The target is exodeoxyribonuclease III from Pelobates cultripes, possibly just one domain of it.

Target sequence: MAGNFQPAELRLWSNNVRGLNVPERRSHLLRTLWTARASIAFIQETHFQWRNAPALRDSRFPTGYFANHPHAKKAGVAVLIARTVPFLSHAALADPGGHYIFVKGTIAGHLCTLACVYAPNTAQHTFLTRTLHTLERFREGLLILAGDLNLPLDPRLDTSLRTSSLPTSYQCKALTALRNSGLADSWRVAHPTERDYSYYSTIHNRYSRLDYIFLPFEYLTLLQSSEIRTATWSDHTPVLTSIASPLYKPKELQWRLNEQVLEEPGASMEMREAKKTRQQQTRRLAQQVATLENLNKTTLSEDTYKELLEARRNL

Starting minibinder: NGEGLSPRLLRRLKRFVARYMAVRSPARKRAMLKDLFTDVAARHSPETFYLARHFVVQEIHELERQ

Folding the sequences together gives this model.
């Protein structure tokens, strides 16, 4: 009975993945999400079209909502929901151009709205204002808004280039729209003065924080943590925000915490050793990528970036 | 601890927390949080907003542990 699995925590994942038409990327993404224990994933730049879109689902993430591009392999957004989240869909609103997908429903009987956005690379403030206006008419309950705004919100902290501390007109208008909607940047709330980034531009040799998970002001007591993770093939890194779920408590979930282990009964000793070896190699590669990412953030060197890209490929 | 908050704002936040803890309705508690943070966001710098949020949430969680 699905009602017996109520997570005490919702782990919200957002990432611009720079294309998912390659099957290996789809498999890698779903595995990454599961290993990270993502509850809900907000995915940007799937590059799926209206016709012949590939499936992005498996037994771990059986439910997905998509807004695809009508005729080109560009844009595209998705919301993926883990099998561990008792989500019941009520309605969805998909942008015909593939720049937003809103889905509302319930998690364990409590109303929520999940919104994934991918802003264009120009006039991002106009996109944000229009999208928030549409979202306000659609939303119910707990709103989670996540995605790639293609715009650093704080000119002092959200870009590695320190040419000016004054916000641009675009930044001012975007910040005003978010404030008027009562939305807080979960990562910045968790890290008020820190510098970290989700995107690296090789053309401009700079980092920016372009990827966000927003929570409404009235739900800020639920925020537990927010972090920027390591990506593989994308020039954007994921954001992972954890919120408490005081609306329900897991019943049998803690007893079944090791269902992943139980789902592999009877595996031979050789299979278990091979799995451990692959897991150790993956952990080592992830650590290498994280180390190179931190070094590249401080040096801004093309040589360091090339090294980072190679490490990401091996992961 | 309230470090970096003006004495006037800090007193306001302390009174808010006391009122918040006395309310039983989750919906009313959410409305109180929305009203507080909307006003703080409108009247103060982003840095002050983050400090105020940190103070309020830490105090609420500490009192809930008791």
């Amino acid at each position: 009975m699905a009602g017996n699995f109520q997570p005490a925590e919702l782990r919200l994942w957002s990432n611009n993945v720079r294309g998912l038409n390659v099957p290996e990327r789809r498999s890698h993404l779903l595995r990454t999400l599961w290993t990270a224990r993502a509850s809900i994933a907000f995915i940007q730049e799937t590059h799926f079209q209206w016709r012949n879109a590939p499936a992005l689902r498996d037994s771990r993430f059986p439910t997905g909502y998509f807004a695809n591009h009508p005729h080109a392999k560009k844009a595209g957004v998705a919301v993926l929901i883990a099998r561990t989240v008792p989500f019941l869909s009520h309605a969805a609103l998909a942008d015909p151009g593939g720049h937003y997908i809103f889905v509302k429903g319930t998690i364990a009987g409590h109303l929520c709205t999940l919104a994934c956005v991918y802003a264009p690379n120009t006039a991002q403030h106009t996109f944000l204002t229009r999208t928030l206006h549409t979202l306000e008419r659609f939303r119910e309950g707990l709103l989670i808004l996540a995605g790639d705004l293609n715009l650093p919100l704080d000119p002092r902290l959200d870009t590695s280039l320190r040419t000016s501390s004054l916000p641009t007109s675009y930044q001012c208008k975007a910040l005003t729209a978010l404030r008027n909607s009562g939305l807080a940047d979960s990562w910045r709330v968790a890290h008020p003065t820190e510098r970290d980034y989700s995107y690296y531009s090789t053309i401009h040799n700079r980092y920016s924080r372009l990827d966000y998970i927003f929570l409404p002001f009235e739900y800020l007591t639920l925020l537990q943590s927010s972090e920027i993770r390591t990506a593989t093939w994308s020039d954007h890194t994921p954001v992972l925000t954890s919120i408490a779920s005081p609306l329900y408590k897991p019943k049998e979930l803690q007893w079944r915490l090791n269902e992943q282990v139980l789902e592999e009964p009877g595996a031979s000793m050789e299979m278990r050793e091979a799995k451990k070896t692959r897991q150790q190699q993956t952990r080592r590669l992830a650590q290498q990528v994280a180390t190179l990412e931190n070094l590249n953030k401080t040096t801004l060197s093309e040589d360091t970036y090339k090294e980072l890209l190679e490490a990401r490929r091996n992961l | 601890n309230g470090e970096g908050l003006s004495p006037r704002l800090l007193r306001r936040l302390k009174r808010f927390v006391a009122r918040y803890m006395a309310v039983r309705s989750p919906a009313r508690k959410r409305a109180m949080l929305k009203d507080l943070f909307t006003d703080v966001a409108a009247r103060h710098s982003p840095e002050t907003f983050y400090l105020a949020r940190h103070f309020v949430v830490q105090e609420i969680h500490e009192l809930e542990r008791q």

Every structure and outcome here reflects how a computer model sees the interface, and none is a laboratory measurement.

The first step pairs A27E with Y50L, and the result is predicted to bind more tightly. Position 27, in the binder's second helix, makes no lasting target contact as alanine or glutamate. Leu50, in its third helix, rests against the target's Arg188, Val189 and Pro192, just as tyrosine did. The contacts don't explain the gain, and neither mutation can take sole credit. Both enter the running best.

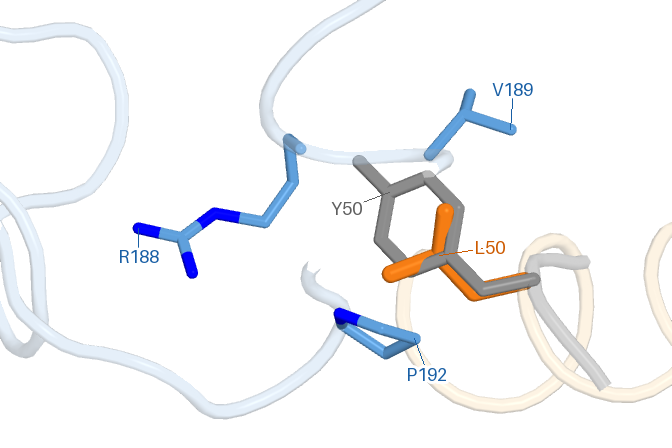
Y50L beside the target's Arg188, Val189 and Pro192, with the old side chain gray, the new one orange and target residues blue. These views use one predicted model apiece and draw its polar contacts as dashes; only those that persist from model to model count as bonds in the text.

Next comes R30V, which is predicted to weaken binding. The binder's Arg30, in the second helix, lies against Glu218 and Tyr219 in a target loop and hydrogen-bonds to the tyrosine. Valine touches both but loses the bond, and the binder's Phe37 slips off the target's Leu220. A long, positive side chain probably suits this spot beside a glutamate better. Arg30 stays.

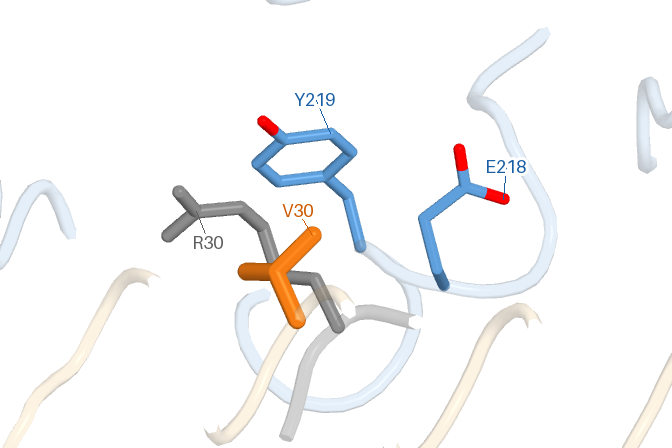
R30V with the target's Glu218 and Tyr219.

With K34H, one helical turn along, the binder is predicted to bind much more weakly. Histidine meets the target's Glu218 as lysine did, while the binder's Ala41 loses touch with the target's Phe217. Giving up a positive charge near the glutamate could contribute, but the contacts hardly account for so large a drop. The mutation is discarded.

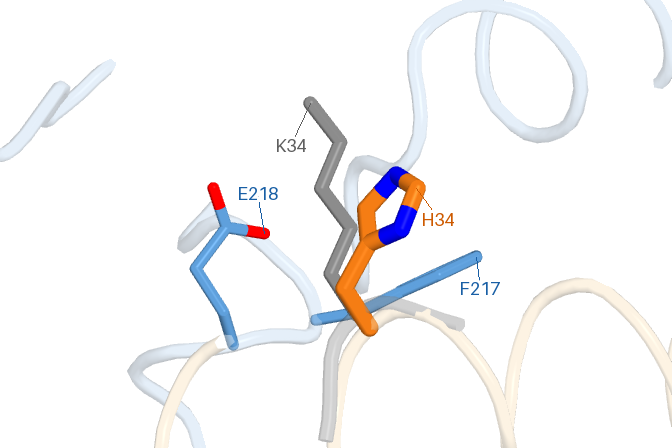
K34H near the target's Phe217 and Glu218.

Combining K34W and F49M is predicted to weaken binding sharply. The binder adopts a different pose, with Trp34 against the target's Val189 and Leu220 instead of Glu218. In the third helix, Phe49 had touched the target's Phe217 and Leu220, whereas methionine finds no stable partner. Either mutation could be responsible, and neither is kept.

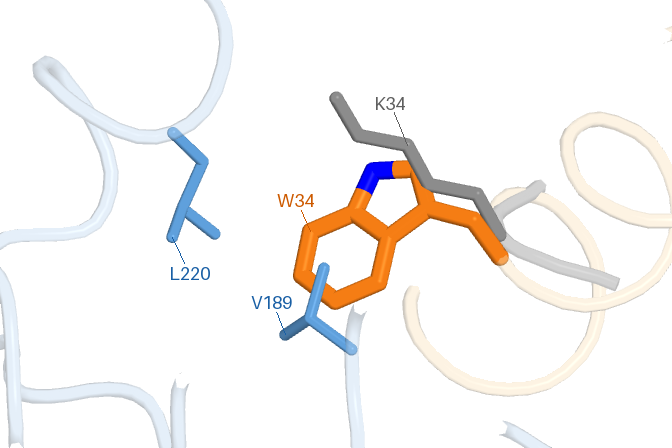
K34W with the target's Val189 and Leu220, the old binder superimposed on the new pose.

The following step, F37I with V57Y, is also predicted to bind far more weakly. In the running best, the binder's Phe37 sits against the target's hydrophobic Phe217 and Leu220, and its Val57 against Thr221. The variant cannot be placed on the target with confidence, so its contacts are unknown. Losing one ring or crowding in another could be the cause. Both mutations are dropped.

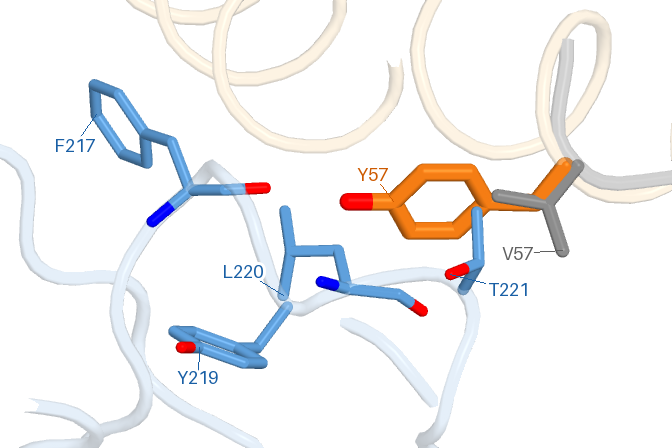
V57Y near the target's Phe217, Tyr219, Leu220 and Thr221, with the variant overlaid on the earlier design's pose.

For A41R, the prediction is much weaker binding. The binder's Ala41, in the second helix, nestles against the target's Arg179 and Phe217. Arginine hydrogen-bonds to the Arg179 backbone but leaves Phe217, and the pose shifts. The binder's Ile60 and His61 gain packing with the target's Thr221, but its Leu50 loses Val189 and Pro192, and its Arg53 loses a hydrogen bond to the Leu220 backbone. A large positive group may be unwelcome beside the target's own arginine. Alanine remains.

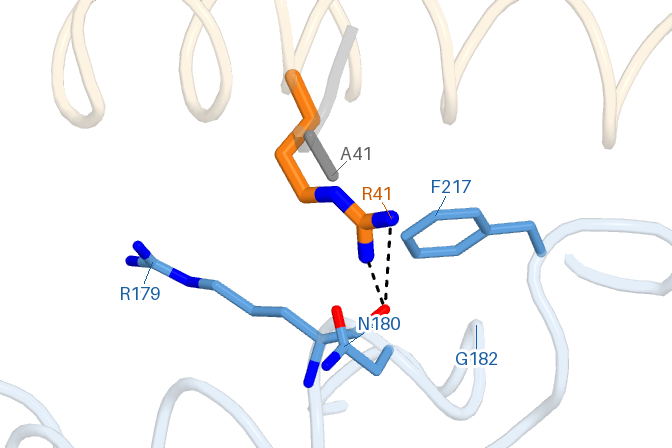
A41R among the target's Arg179, Asn180, Gly182 and Phe217.

R53V is predicted to strengthen binding. In the binder's third helix, Arg53 touches the target's Val189 and Leu220 and hydrogen-bonds to the Leu220 backbone. Valine gives up that bond but keeps both neighbors. The binder's Val57 now reaches Leu220 too, and its Ile60 meets Thr221, although its Leu50 leaves Pro192. A compact, nonpolar side chain plausibly lets the helix settle onto this hydrophobic patch. Val53 joins the running best.

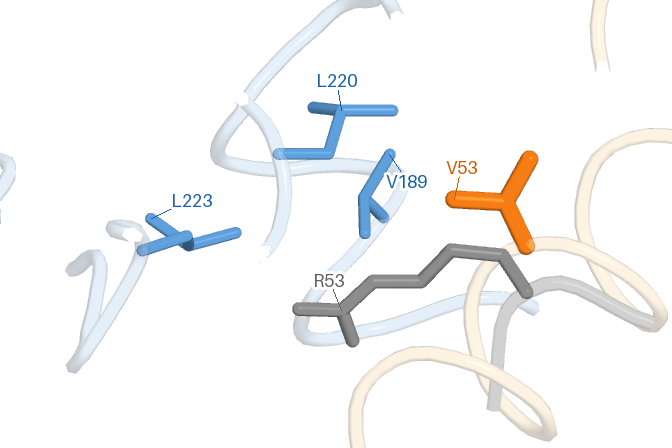
R53V with the target's Val189, Leu220 and Leu223.

P46I leaves predicted binding about the same. Neither proline nor isoleucine at this spot in the binder's third helix holds a contact with the target. The binder's Leu50 regains the target's Pro192, to no clear benefit, and Pro46 is retained.

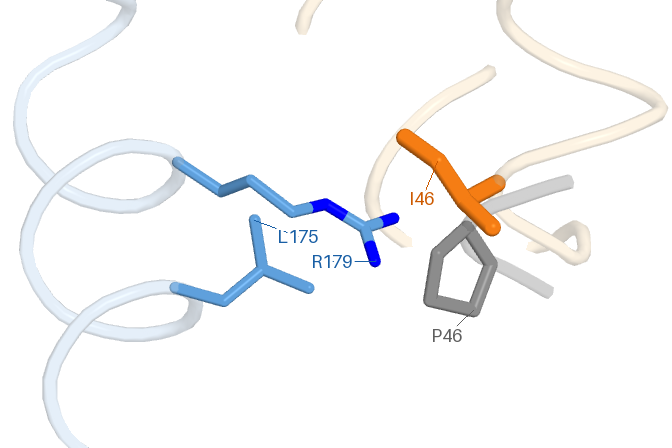
P46I near the target's Leu175 and Arg179.

The next step, L50Y, restores the starting residue and is predicted to bind more tightly. Leucine touched the target's Arg188 and Val189. Tyrosine keeps those, adds Asp185 and hydrogen-bonds to its backbone, while the binder's Phe49 picks up the target's Ala184. The starting design's tyrosine did not make these Asp185 contacts, so the intervening mutations may have changed how the ring sits. Tyr50 is carried forward.

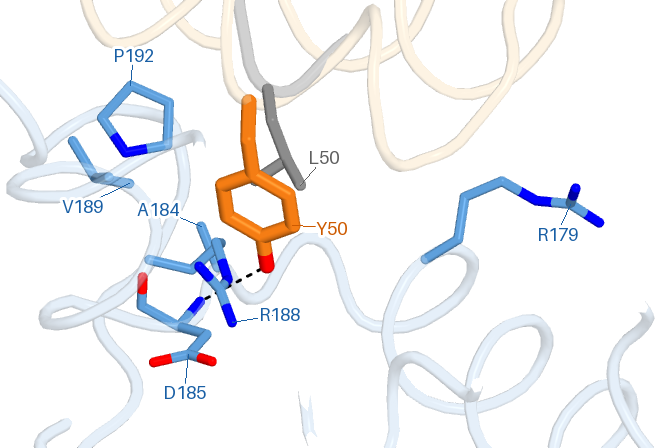
L50Y with the target's Arg179, Ala184, Asp185, Arg188, Val189 and Pro192.

Together, P46L and F49L make little difference to predicted binding. The binder's Pro46 only grazes the target's Leu175, while leucine leans on both Leu175 and Asp154. At binder position 49, leucine loses phenylalanine's contacts with the target's Ala184 and Phe217. Gain and loss may cancel, or both may be minor. The running best is unchanged.

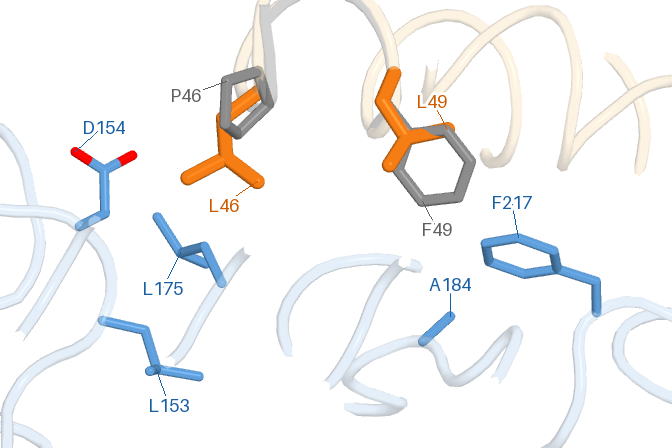
P46L and F49L near the target's Leu153, Asp154, Leu175, Ala184 and Phe217.

With L51Y, predicted binding again holds steady. Leu51, in the binder's third helix, touches Pro192 in a target loop, and the larger tyrosine extends to Thr193 as well. The extra reach seems to be worth little, and leucine stays.

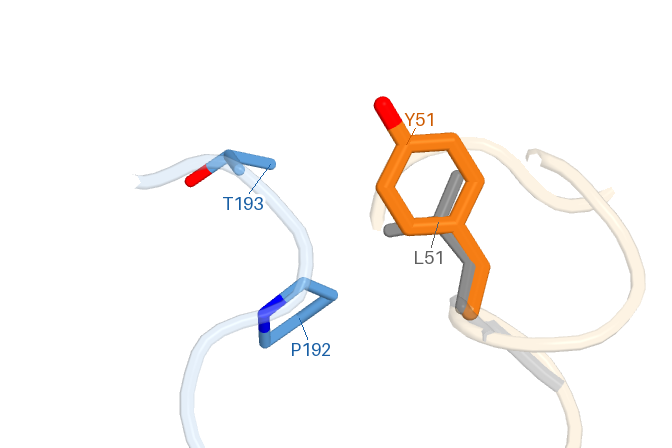
L51Y beside the target's Pro192 and Thr193.

R30K is predicted to bind about as tightly as the running best. By now the binder's Arg30 contacts the target's Glu218 and Tyr219 without its earlier hydrogen bond. Lysine keeps both contacts and forms a bond to Tyr219. Set beside the valine result, this suggests that length and positive charge matter more than the bond itself. Arginine is kept.

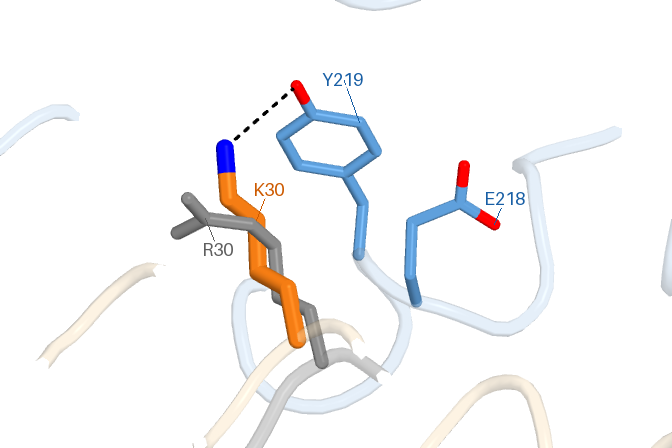
R30K with the target's Glu218 and Tyr219.

Y50W brings no real change in predicted binding. Tryptophan keeps tyrosine's contacts with the target's Asp185, Arg188 and Val189 and spreads to Ala184 and Pro192, but loses the backbone hydrogen bond. Elsewhere, the binder's Ala41, Phe49 and Val53 part from the target's Phe217, Ala184 and Leu220, respectively. Broader coverage appears to offset these losses, and Tyr50 remains.

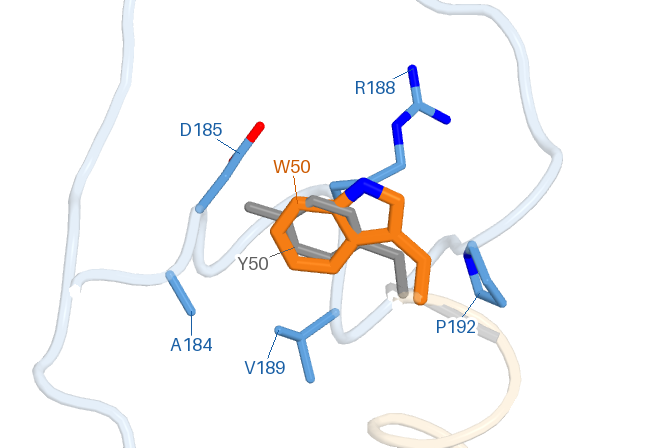
Y50W against the target's Ala184, Asp185, Arg188, Val189 and Pro192.

A42K is predicted neither to strengthen nor to weaken binding. Ala42, in the binder's second helix, has no regular target partner, and lysine merely brushes the target's Arg179. The position is probably too peripheral for the charge to matter, and the mutation is set aside.

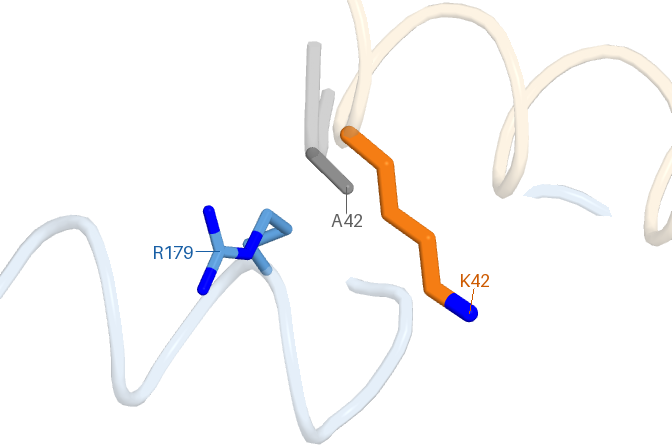
A42K near the target's Arg179.

After K34Y, predicted binding is essentially unchanged. Tyrosine lies against the target's Glu218, as lysine does. A positive charge is therefore not essential at binder position 34, and a ring can fit, at least in this version of the binder. The contacts don't reveal why histidine fared so differently. Lys34 stays.

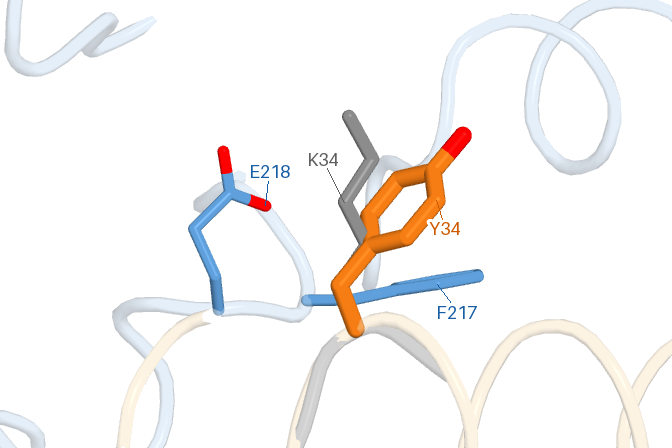
K34Y beside the target's Phe217 and Glu218.

Pairing A41N with L51I gives much the same predicted binding. The binder's Asn41 keeps alanine's contacts with the target's Arg179 and Phe217 and hydrogen-bonds to the Arg179 backbone. At binder position 51, isoleucine trades the target's Pro192 for Thr193. The binder's Phe49 also loses Ala184, and its Val53 loses Leu220. With no net gain, neither mutation is adopted.

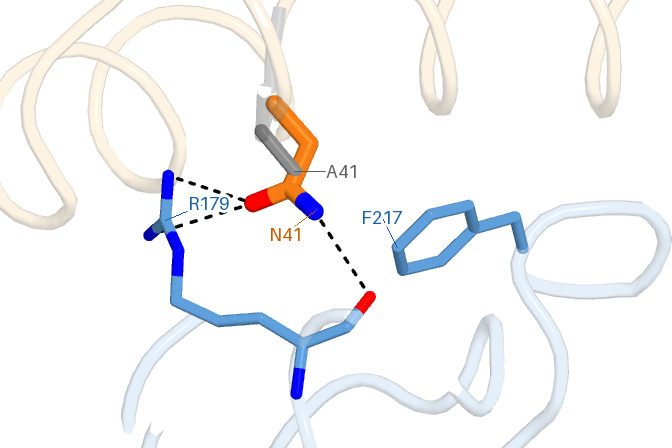
A41N with the target's Arg179 and Phe217.

A41M is likewise predicted to bind about as well as the running best. Methionine touches the target's Arg179 but, unlike alanine, misses Phe217. Since a long, neutral side chain is tolerated, arginine's trouble here may have come more from charge than from length, though it was tried in an earlier design. Ala41 is retained.

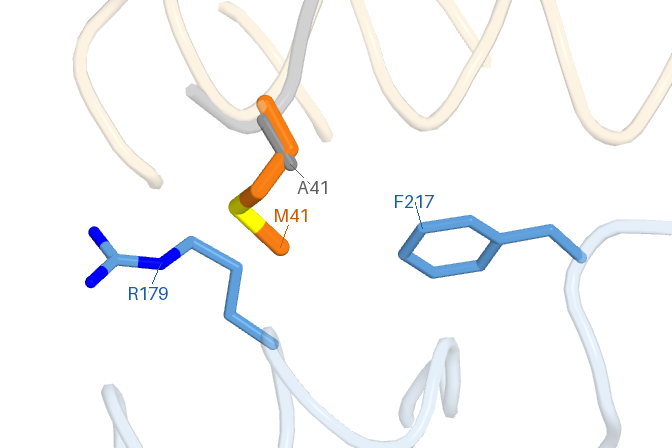
A41M near the target's Arg179 and Phe217.

The best design overall is the one reached with L50Y. Because position 50 returned to tyrosine, it differs from the start only by A27E and R53V. It is predicted to bind much more tightly than the starting design, and its interface is modelled with confidence.

Final minibinder: NGEGLSPRLLRRLKRFVARYMAVRSPERKRAMLKDLFTDVAARHSPETFYLAVHFVVQEIHELERQ

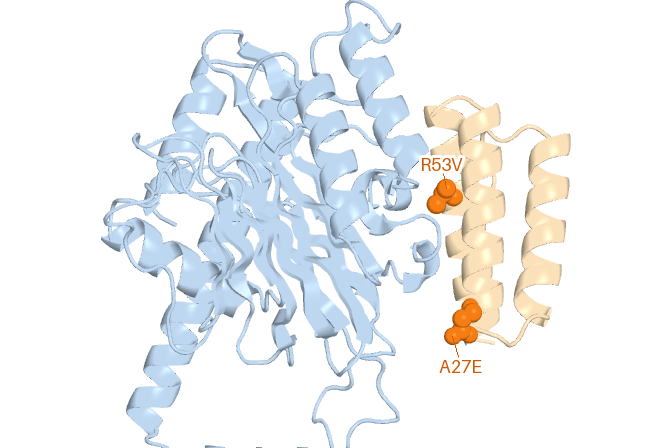
The final complex, with the target pale blue, the binder pale orange and side chains that differ from the start as orange spheres.

The predictions favor a binder that covers the target's Val189, Phe217, Leu220 and Thr221 with hydrophobic side chains. Here the binder's Leu33, Phe37, Phe49, Val53, Val57 and Ile60 do that work, and the clearest lesson among them is that position 53 prefers a compact valine to arginine. Position 50 favors a large aromatic residue, tyrosine or tryptophan, spanning the target's Asp185, Arg188 and Val189. Position 30 favors arginine or lysine beside the target's Glu218 and Tyr219, and position 34 accepts lysine or tyrosine.

Polar contacts complete the modelled interface, though no step changes the residues involved: the binder's Glu47 forms a salt bridge with the target's Arg156, and its His54 and His61 hydrogen-bond to the backbones of the target's Val189 and Thr221. Binder positions 42, 46 and 51 tolerate the substitutions tried, and position 41 accepts neutral side chains. Glu27 is carried along but was never tested alone.

The predictions argue against valine at binder position 30, histidine at 34 and arginine at 41, and against the pairs K34W with F49M and F37I with V57Y. They also give no reason to chase hydrogen bonds for their own sake, since R53V gives one up and is predicted to bind more tightly, while A41R forms a new one and is predicted to bind far more weakly.